# Substitutions in a minibinder against N-acetylglutamate synthase

The target was N-acetylglutamate synthase from an unclassified Aureispira, possibly a single domain of it.

Target sequence: MTEINYNNKIFKVIVNHDNGAVTSGTTFYYRQRGNVVWGTYEGGGIEIGTITGKVLENGKLNFNYQHVTEAGELMTGFCESTPEIRSNGRIRLFEKWRWTCGDHSEGMSIIEEVVAMG

Starting binder: MTKNNHTEKEIEEGRKELEELIKKYKKAKTDKQKKLTLMKIIIIAYRYGLKRLVRYALKELSKFKLTPAQRKFIEVIRRLLLN

A model of the two together, with the target as the first chain:
């Protein structure tokens, strides 16, 4: 049984695959209600992005994502995230994603929970 | 209770994925495809704690001419291996 809570969590990119659009400057803001997850992301070349998806068994996520780059390009994709909890209690997400636009290429990334400023 | 452990199913899926990626690496025709495949191998190997494979694949990746983004990838993974 997994008790991972994504609501009001903030993530930053740790590892980025070469063909991905997000960078270490990109910040992800997650929300959750029951088994529904959604959120926004921005920065690091992203004007604005959104995710909408589902929380599965053991806290895994399946979501669609879409964003407009700072250059004005609309991009879309699908992501499968697998969580692991660090020793300090923060969530680390191993992401396997594919573009549903352009060349439909695939990639992987790692994002990790950060403390909200505020 | 949740621990950062992998089930038998997850481990087998990871092993199968790594085997397929190694085959793709050996068949790759361009430096670009070789580098991208190595990066996938590194991420999966790191996830499952296969540190020797991570280090080996990093060494192989370093043999190519690398973009700044690819150099950054190597630096970050090496830092993660140090904890």
């Amino acid at each position: 049984m997994t008790e991972i809570n994504y609501n009001n969590k903030i993530f930053k990119v740790i590892v980025n695959h070469d063909n991905g659009a997000v960078t270490s400057g990109t910040t992800f803001y997650y929300r959750q209600r029951g088994n529904v997850v959604w959120g926004t992301y921005e920065g690091g070349g992203i004007e604005i992005g959104t995710i909408t998806g589902k929380v599965l068994e053991n806290g895994k996520l399946n979501f669609n994502y879409q964003h407009v780059t700072e250059a004005g390009e609309l991009m879309t994709g699908f992501c499968e995230s697998t969580p692991e909890i660090r020793s300090n209690g923060r969530i680390r997400l191993f992401e396997k994603w594919r573009w549903t636009c352009g060349d439909h290429s695939e990639g992987m990334s790692i994002i990790e929970e950060v403390v909200a400023m505020g | 209770m949740t621990k950062n452990n992998h089930t038998e199913k997850e481990i087998e899926e990871g092993r199968k994925e790594l085997e397929e990626l190694i085959k793709k690496y050996k068949k790759a025709k361009t430096d670009k495809q070789k580098k991208l495949t190595l990066m996938k191998i590194i991420i999966i190997a790191y996830r499952y704690g296969l540190k020797r494979l991570v280090r080996y694949a990093l060494k192989e990746l370093s043999k190519f001419k690398l973009t700044p983004a690819q150099r950054k990838f190597i630096e970050v993974i090496r830092r993660l291996l140090l904890n």

All structures and changes in binding were computed, not measured.

## The His17 loop and neighboring strands

The first design carried Leu36Ser, in binder helix 2, where leucine packed against target His17 and formed a backbone hydrogen bond with it. With serine in place, predicted binding was about the same as for the starting binder, which remained the current lead. Serine kept the backbone bond and traded the packing for further hydrogen bonding to His17, apparently an even exchange.

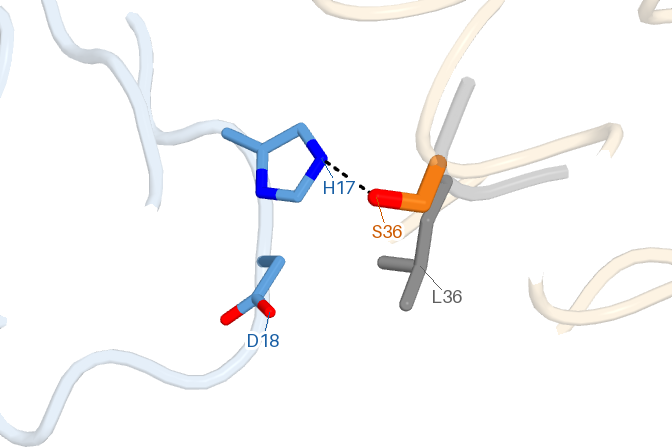
Leu36Ser near target His17 and Asp18, with the old side chain in gray, the new one in orange and target residues in blue. Here and below, any dashes link polar atoms that lie close in one sampled model; some don't hold up in repeat predictions, and the text doesn't count them.

Phe73Leu replaced a helix 4 ring that lay against target Val15. The substitution was predicted to strongly disfavor complex formation. No reliable binding pose emerged, suggesting that leucine, although hydrophobic, could not cover Val15 as the broader ring did.

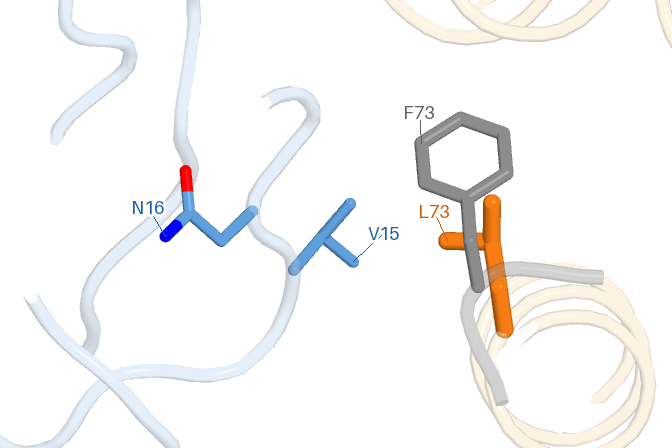
Phe73Leu near target Val15 and Asn16.

Tyr46Ile changed a helix 2 residue that hydrogen-bonded to target Arg92 and packed against Phe94 and Ile110. When it was modeled, the complex was destabilized. The binder's placement became uncertain, plausibly because isoleucine has neither the reach of the ring nor its hydroxyl.

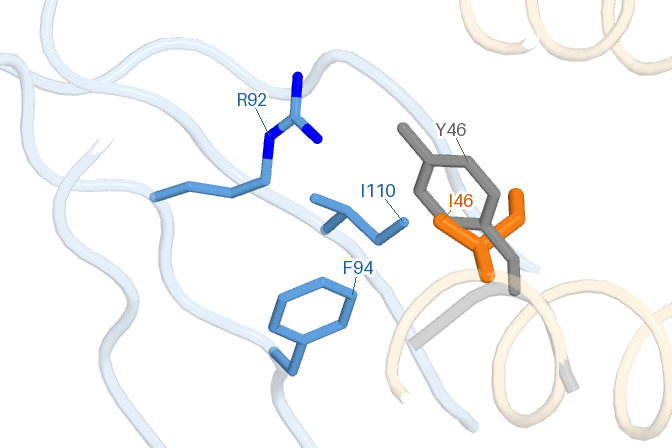
Tyr46Ile near target Arg92, Phe94 and Ile110.

Leu36Ile/Tyr46His/Arg79Gln altered the binder's contacts with His17 and Arg92, along with a helix 4 arginine that had no lasting partner on the target. With these in place, predicted binding was much weaker than for the current lead. No dependable pose was found. Histidine may have been too short to stand in for tyrosine, but its effect was not isolated.

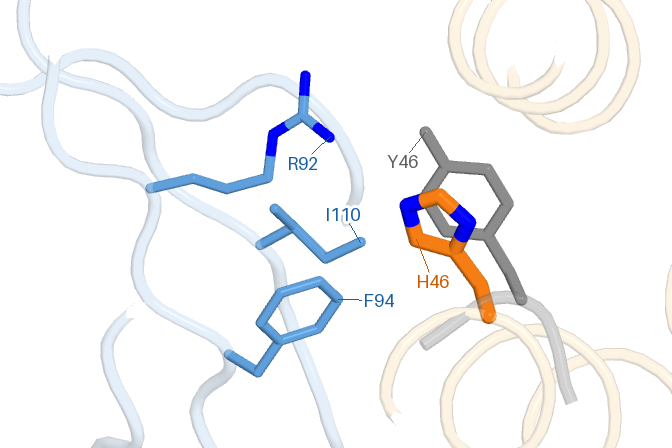
Tyr46His near target Arg92, Phe94 and Ile110.

## The periphery and the Met108 patch

Thr2Ile/Asp31Glu/Tyr56Phe lay away from the main interface: binder Thr2, in a loop, grazed target Met1, while Asp31 in helix 2 and Tyr56 in helix 3 had no persistent target contact. The combination was predicted to disfavor complex formation. None of the new residues engaged the target consistently, and the contacts did not explain the loss.

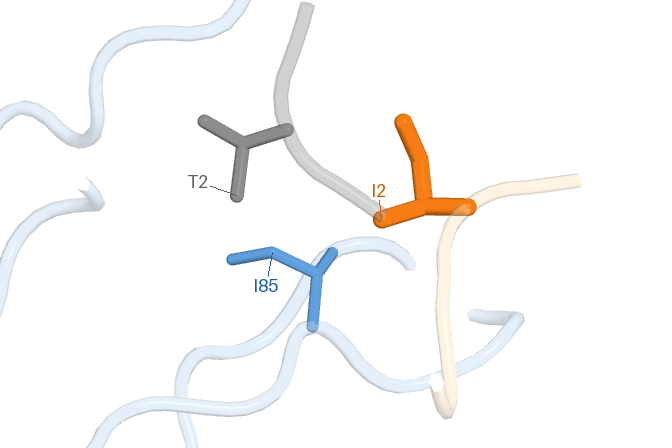
Thr2Ile with target Ile85, the old binder overlaid on the new pose.

Leu36Ser/Lys40Met/Ile77Met combined the earlier serine with changes to binder Lys40, which packed against target His17, Glu106 and Met108, and Ile77, which rested on Val15 from helix 4. When these were modeled, the complex was stabilized, and the design became the current lead. Ser36 again hydrogen-bonded to His17, Met40 packed against Glu106, Gly107 and Met108, and Met77 stayed on Val15. Because serine alone had been neutral, one or both methionines probably contributed. Met40 may have suited the Met108 surface by offering a flexible chain with no charge to bury.

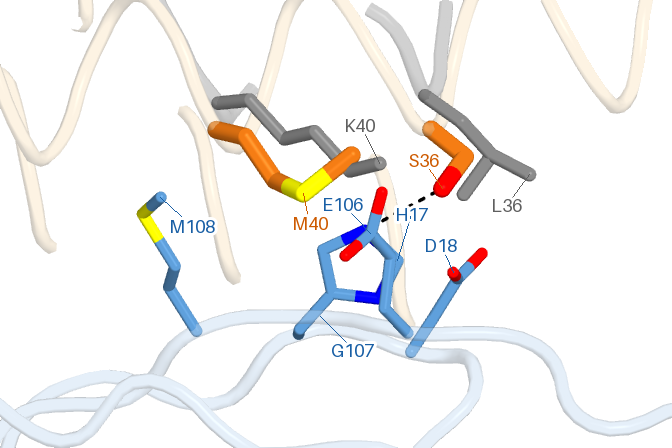
Lys40Met and Leu36Ser near target His17, Asp18, Glu106, Gly107 and Met108.

Ser36Asp/Ile44Thr/Ala69Gly changed the serine bonded to His17, a helix 2 isoleucine on target Met108 and a helix 4 alanine that brushed Asp18. With these in place, predicted binding matched that of the current lead, which was retained. Asp36 kept the backbone bond and packed against His17, while Thr44 and Gly69 only skimmed Met108 and Asp18, respectively. Close packing at position 44 thus seemed dispensable in this combination.

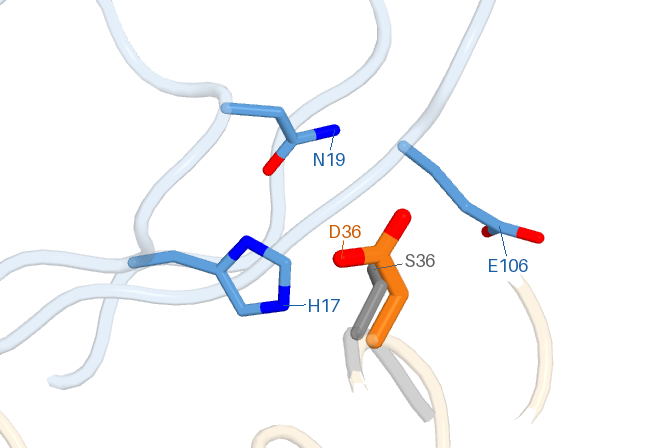
Ser36Asp near target His17, Asn19 and Glu106.

Glu13Gln/Leu21Lys/Ser36Asp paired the same aspartate with changes in helix 1, where Glu13 formed a salt bridge with target Lys60 and Leu21 lightly touched Met108. The set likely left complex formation unaffected, according to the prediction, and was not kept. Gln13 lost the bridge, Lys21 formed one with Glu106, Asp36 behaved as before, and Met40 gained packing against His17. These gains and losses may have canceled.

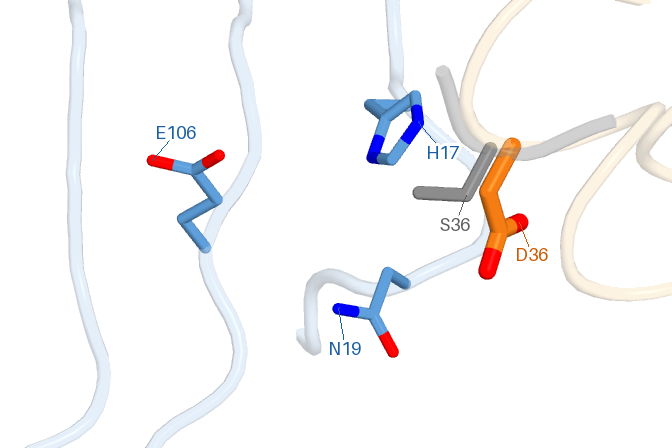
Ser36Asp, from the design with Glu13Gln/Leu21Lys, near target His17, Asn19 and Glu106.

## Helix 4 beside Val15 and Asp18

Val76Thr replaced a binder residue in marginal contact with target Ile14 and Val15. When it was modeled, the complex was unaffected, and the current lead stood. Threonine, similar in shape, made the same faint contacts, probably too slight for its polarity to matter.

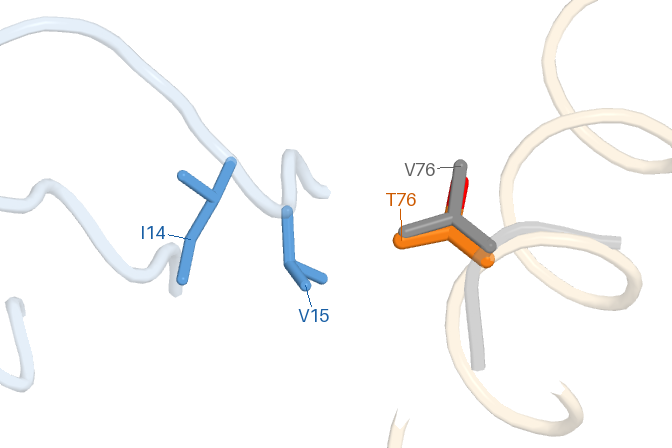
Val76Thr near target Ile14 and Val15.

Ala69Asn enlarged the binder residue that brushed target Asp18. With asparagine in place, predicted binding was about the same, so alanine stayed. The amide formed no hydrogen bond with Asp18 and remained at its fringe, consistent with a tolerant edge position.

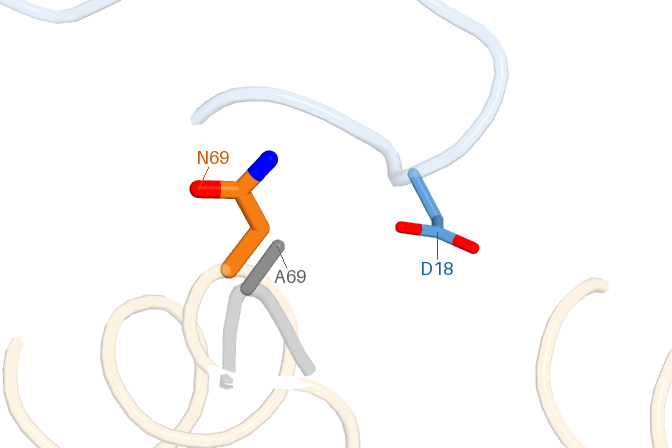
Ala69Asn near target Asp18.

## Helix 2 and its flanking contacts

Lys24Asn/Met39Lys/Gln70Tyr altered binder Lys24 in helix 1, salt-bridged to target Glu106; Met39 in helix 2, packed against His17 and Asp18; and Gln70 in helix 4, hydrogen-bonded to Asp18. Together they were predicted to strongly disfavor complex formation. The binder had no well-defined pose. Removing the charge facing Glu106 or disturbing the fit around the His17 loop could each have been responsible.

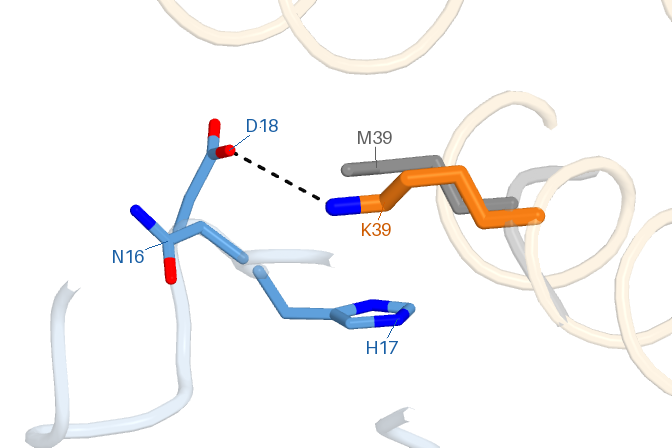
Met39Lys near target Asn16, His17 and Asp18.

His6Phe/Met40Gln/Ile43Tyr changed a binder loop histidine hydrogen-bonded to target Glu84, the methionine on the Met108 patch, and an isoleucine packed against Val15, Met108 and Ile110. When these were modeled, the complex was greatly destabilized. Phe6 lost Glu84, and Gln40 packed only against Met108. Tyr43 reached Phe94, Met108, Ser109 and Ile110 and hydrogen-bonded to the Glu95 backbone, but Ser36 lost its backbone bond to His17. The bulky ring may have shifted helix 2, although the other substitutions could also account for the loss.

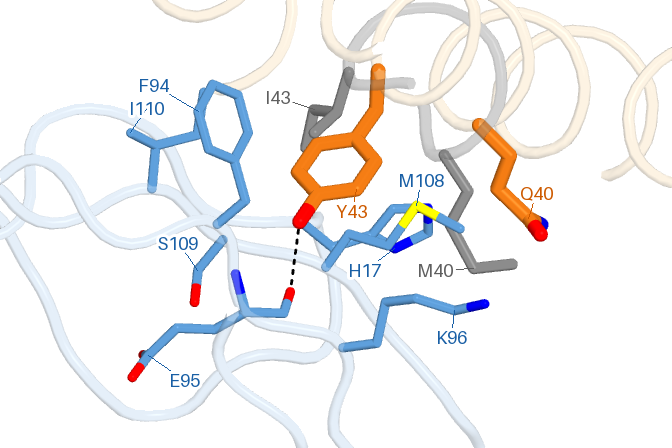
Ile43Tyr and Met40Gln near target His17, Phe94, Glu95, Lys96, Met108, Ser109 and Ile110.

Glu17Asp/Ile43Val/Arg47Asn shortened binder Glu17, salt-bridged to target Lys96; Ile43, on the hydrophobic patch; and Arg47, which lay across Thr82 and Phe94 and paired with Glu84. With these in place, predicted binding was far weaker than for the current lead. No trustworthy pose remained. The shorter residues may have failed to reach their partners, and asparagine also lacked the charge to complement Glu84.

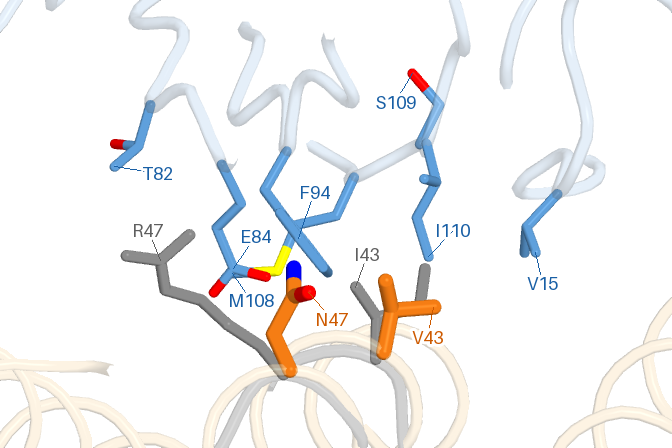
Ile43Val and Arg47Asn overlaid on the earlier design's pose, near target Val15, Thr82, Glu84, Phe94, Met108, Ser109 and Ile110.

Ile43Ala/Tyr46Ala/Arg47Gln altered the helix 2 face that covered target Met108, Ile110 and Phe94 and bonded to Arg92 and Glu84. The combination likely disfavored complex formation, by a wide predicted margin. The pose was again unresolved, presumably because hydrophobic cover and polar anchors were removed together.

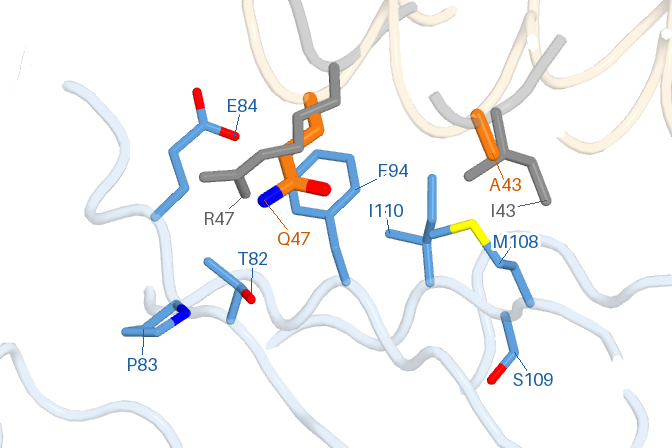
Arg47Gln and Ile43Ala near target Thr82, Pro83, Glu84, Phe94, Met108, Ser109 and Ile110.

Ser36Ala/Met39Ile/Ile43Val changed the helix 2 residues running from target His17 and Asp18 to Val15, Met108 and Ile110. When these were modeled, the complex was markedly destabilized. Ala36 no longer hydrogen-bonded to His17 and scarcely reached it, Ile39 kept His17 but lost Asp18, and Val43 lost Val15. Since alanine can still form backbone bonds, the helix may have sat differently against the loop, though no single substitution could be blamed.

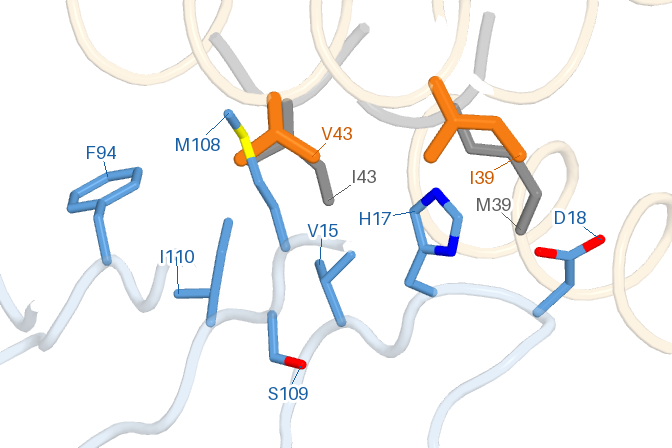
Ile43Val and Met39Ile near target Val15, His17, Asp18, Phe94, Met108, Ser109 and Ile110.

Lys24Arg changed the helix 1 residue salt-bridged to target Glu106. With arginine in place, predicted binding was stronger, and the design became the current lead. The bridge persisted, and binder Ala69 and Val76 now packed against Asp18 and Val15, respectively. Ser36 kept only its backbone bond to His17, and Ile43 left Val15. The longer side chain and its guanidinium group may have paired with Glu106 in a geometry that let helix 4 settle closer.

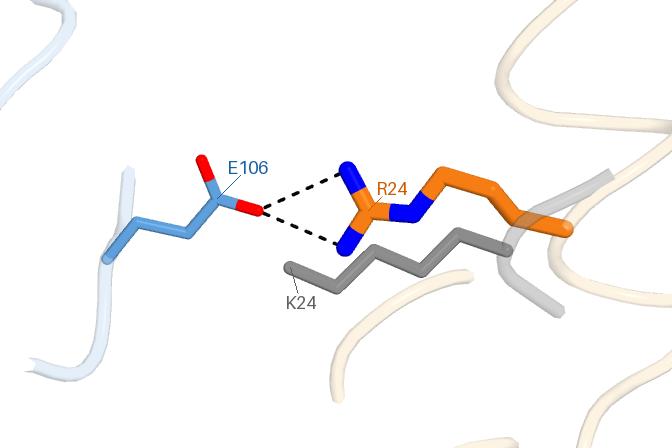
Lys24Arg near target Glu106.

## The interface as a whole

The best design carried Lys24Arg/Leu36Ser/Lys40Met/Ile77Met. It was predicted to bind far more strongly than the starting binder, with a confidently modeled interface.

Final binder: MTKNNHTEKEIEEGRKELEELIKRYKKAKTDKQKKSTLMMIIIIAYRYGLKRLVRYALKELSKFKLTPAQRKFIEVMRRLLLN

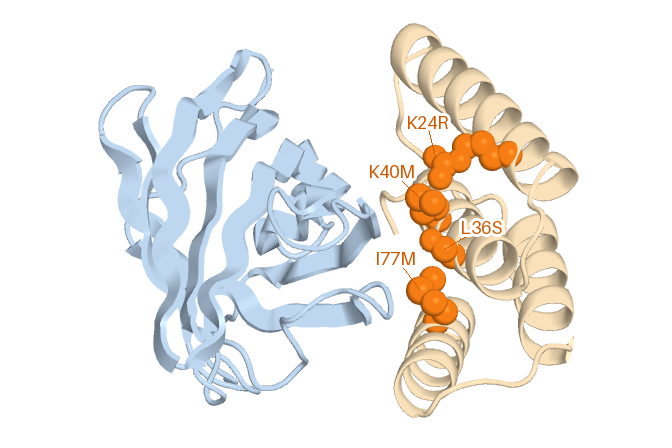
The final complex, with the target in pale blue, the binder in pale orange and side chains that differ from the start as orange spheres.

The predictions favored hydrophobic cover of the target's strands: methionine at binder position 40 and isoleucine at 43 over Met108, and phenylalanine at 73, accompanied by Met77, over Val15. Tyrosine at 46 supplied both packing on Ile110 and a hydrogen bond to Arg92. Around this core, the favored design placed long charged residues opposite complementary ones, with binder Arg24 facing Glu106, Arg47 facing Glu84 and Glu17 facing Lys96. Binder Met39, Gln70 and the backbone bond at position 36 held the target's His17–Asp18 loop.

Position 36 accepted leucine, serine or aspartate, and positions 44, 69 and 76 tolerated the modest changes tried. The predictions argued most directly against replacing Phe73 or Tyr46 with smaller aliphatic residues. They also disfavored shrinking or enlarging Ile43, replacing Met39 and shortening the salt-bridging residues, although those changes were tested only in combination.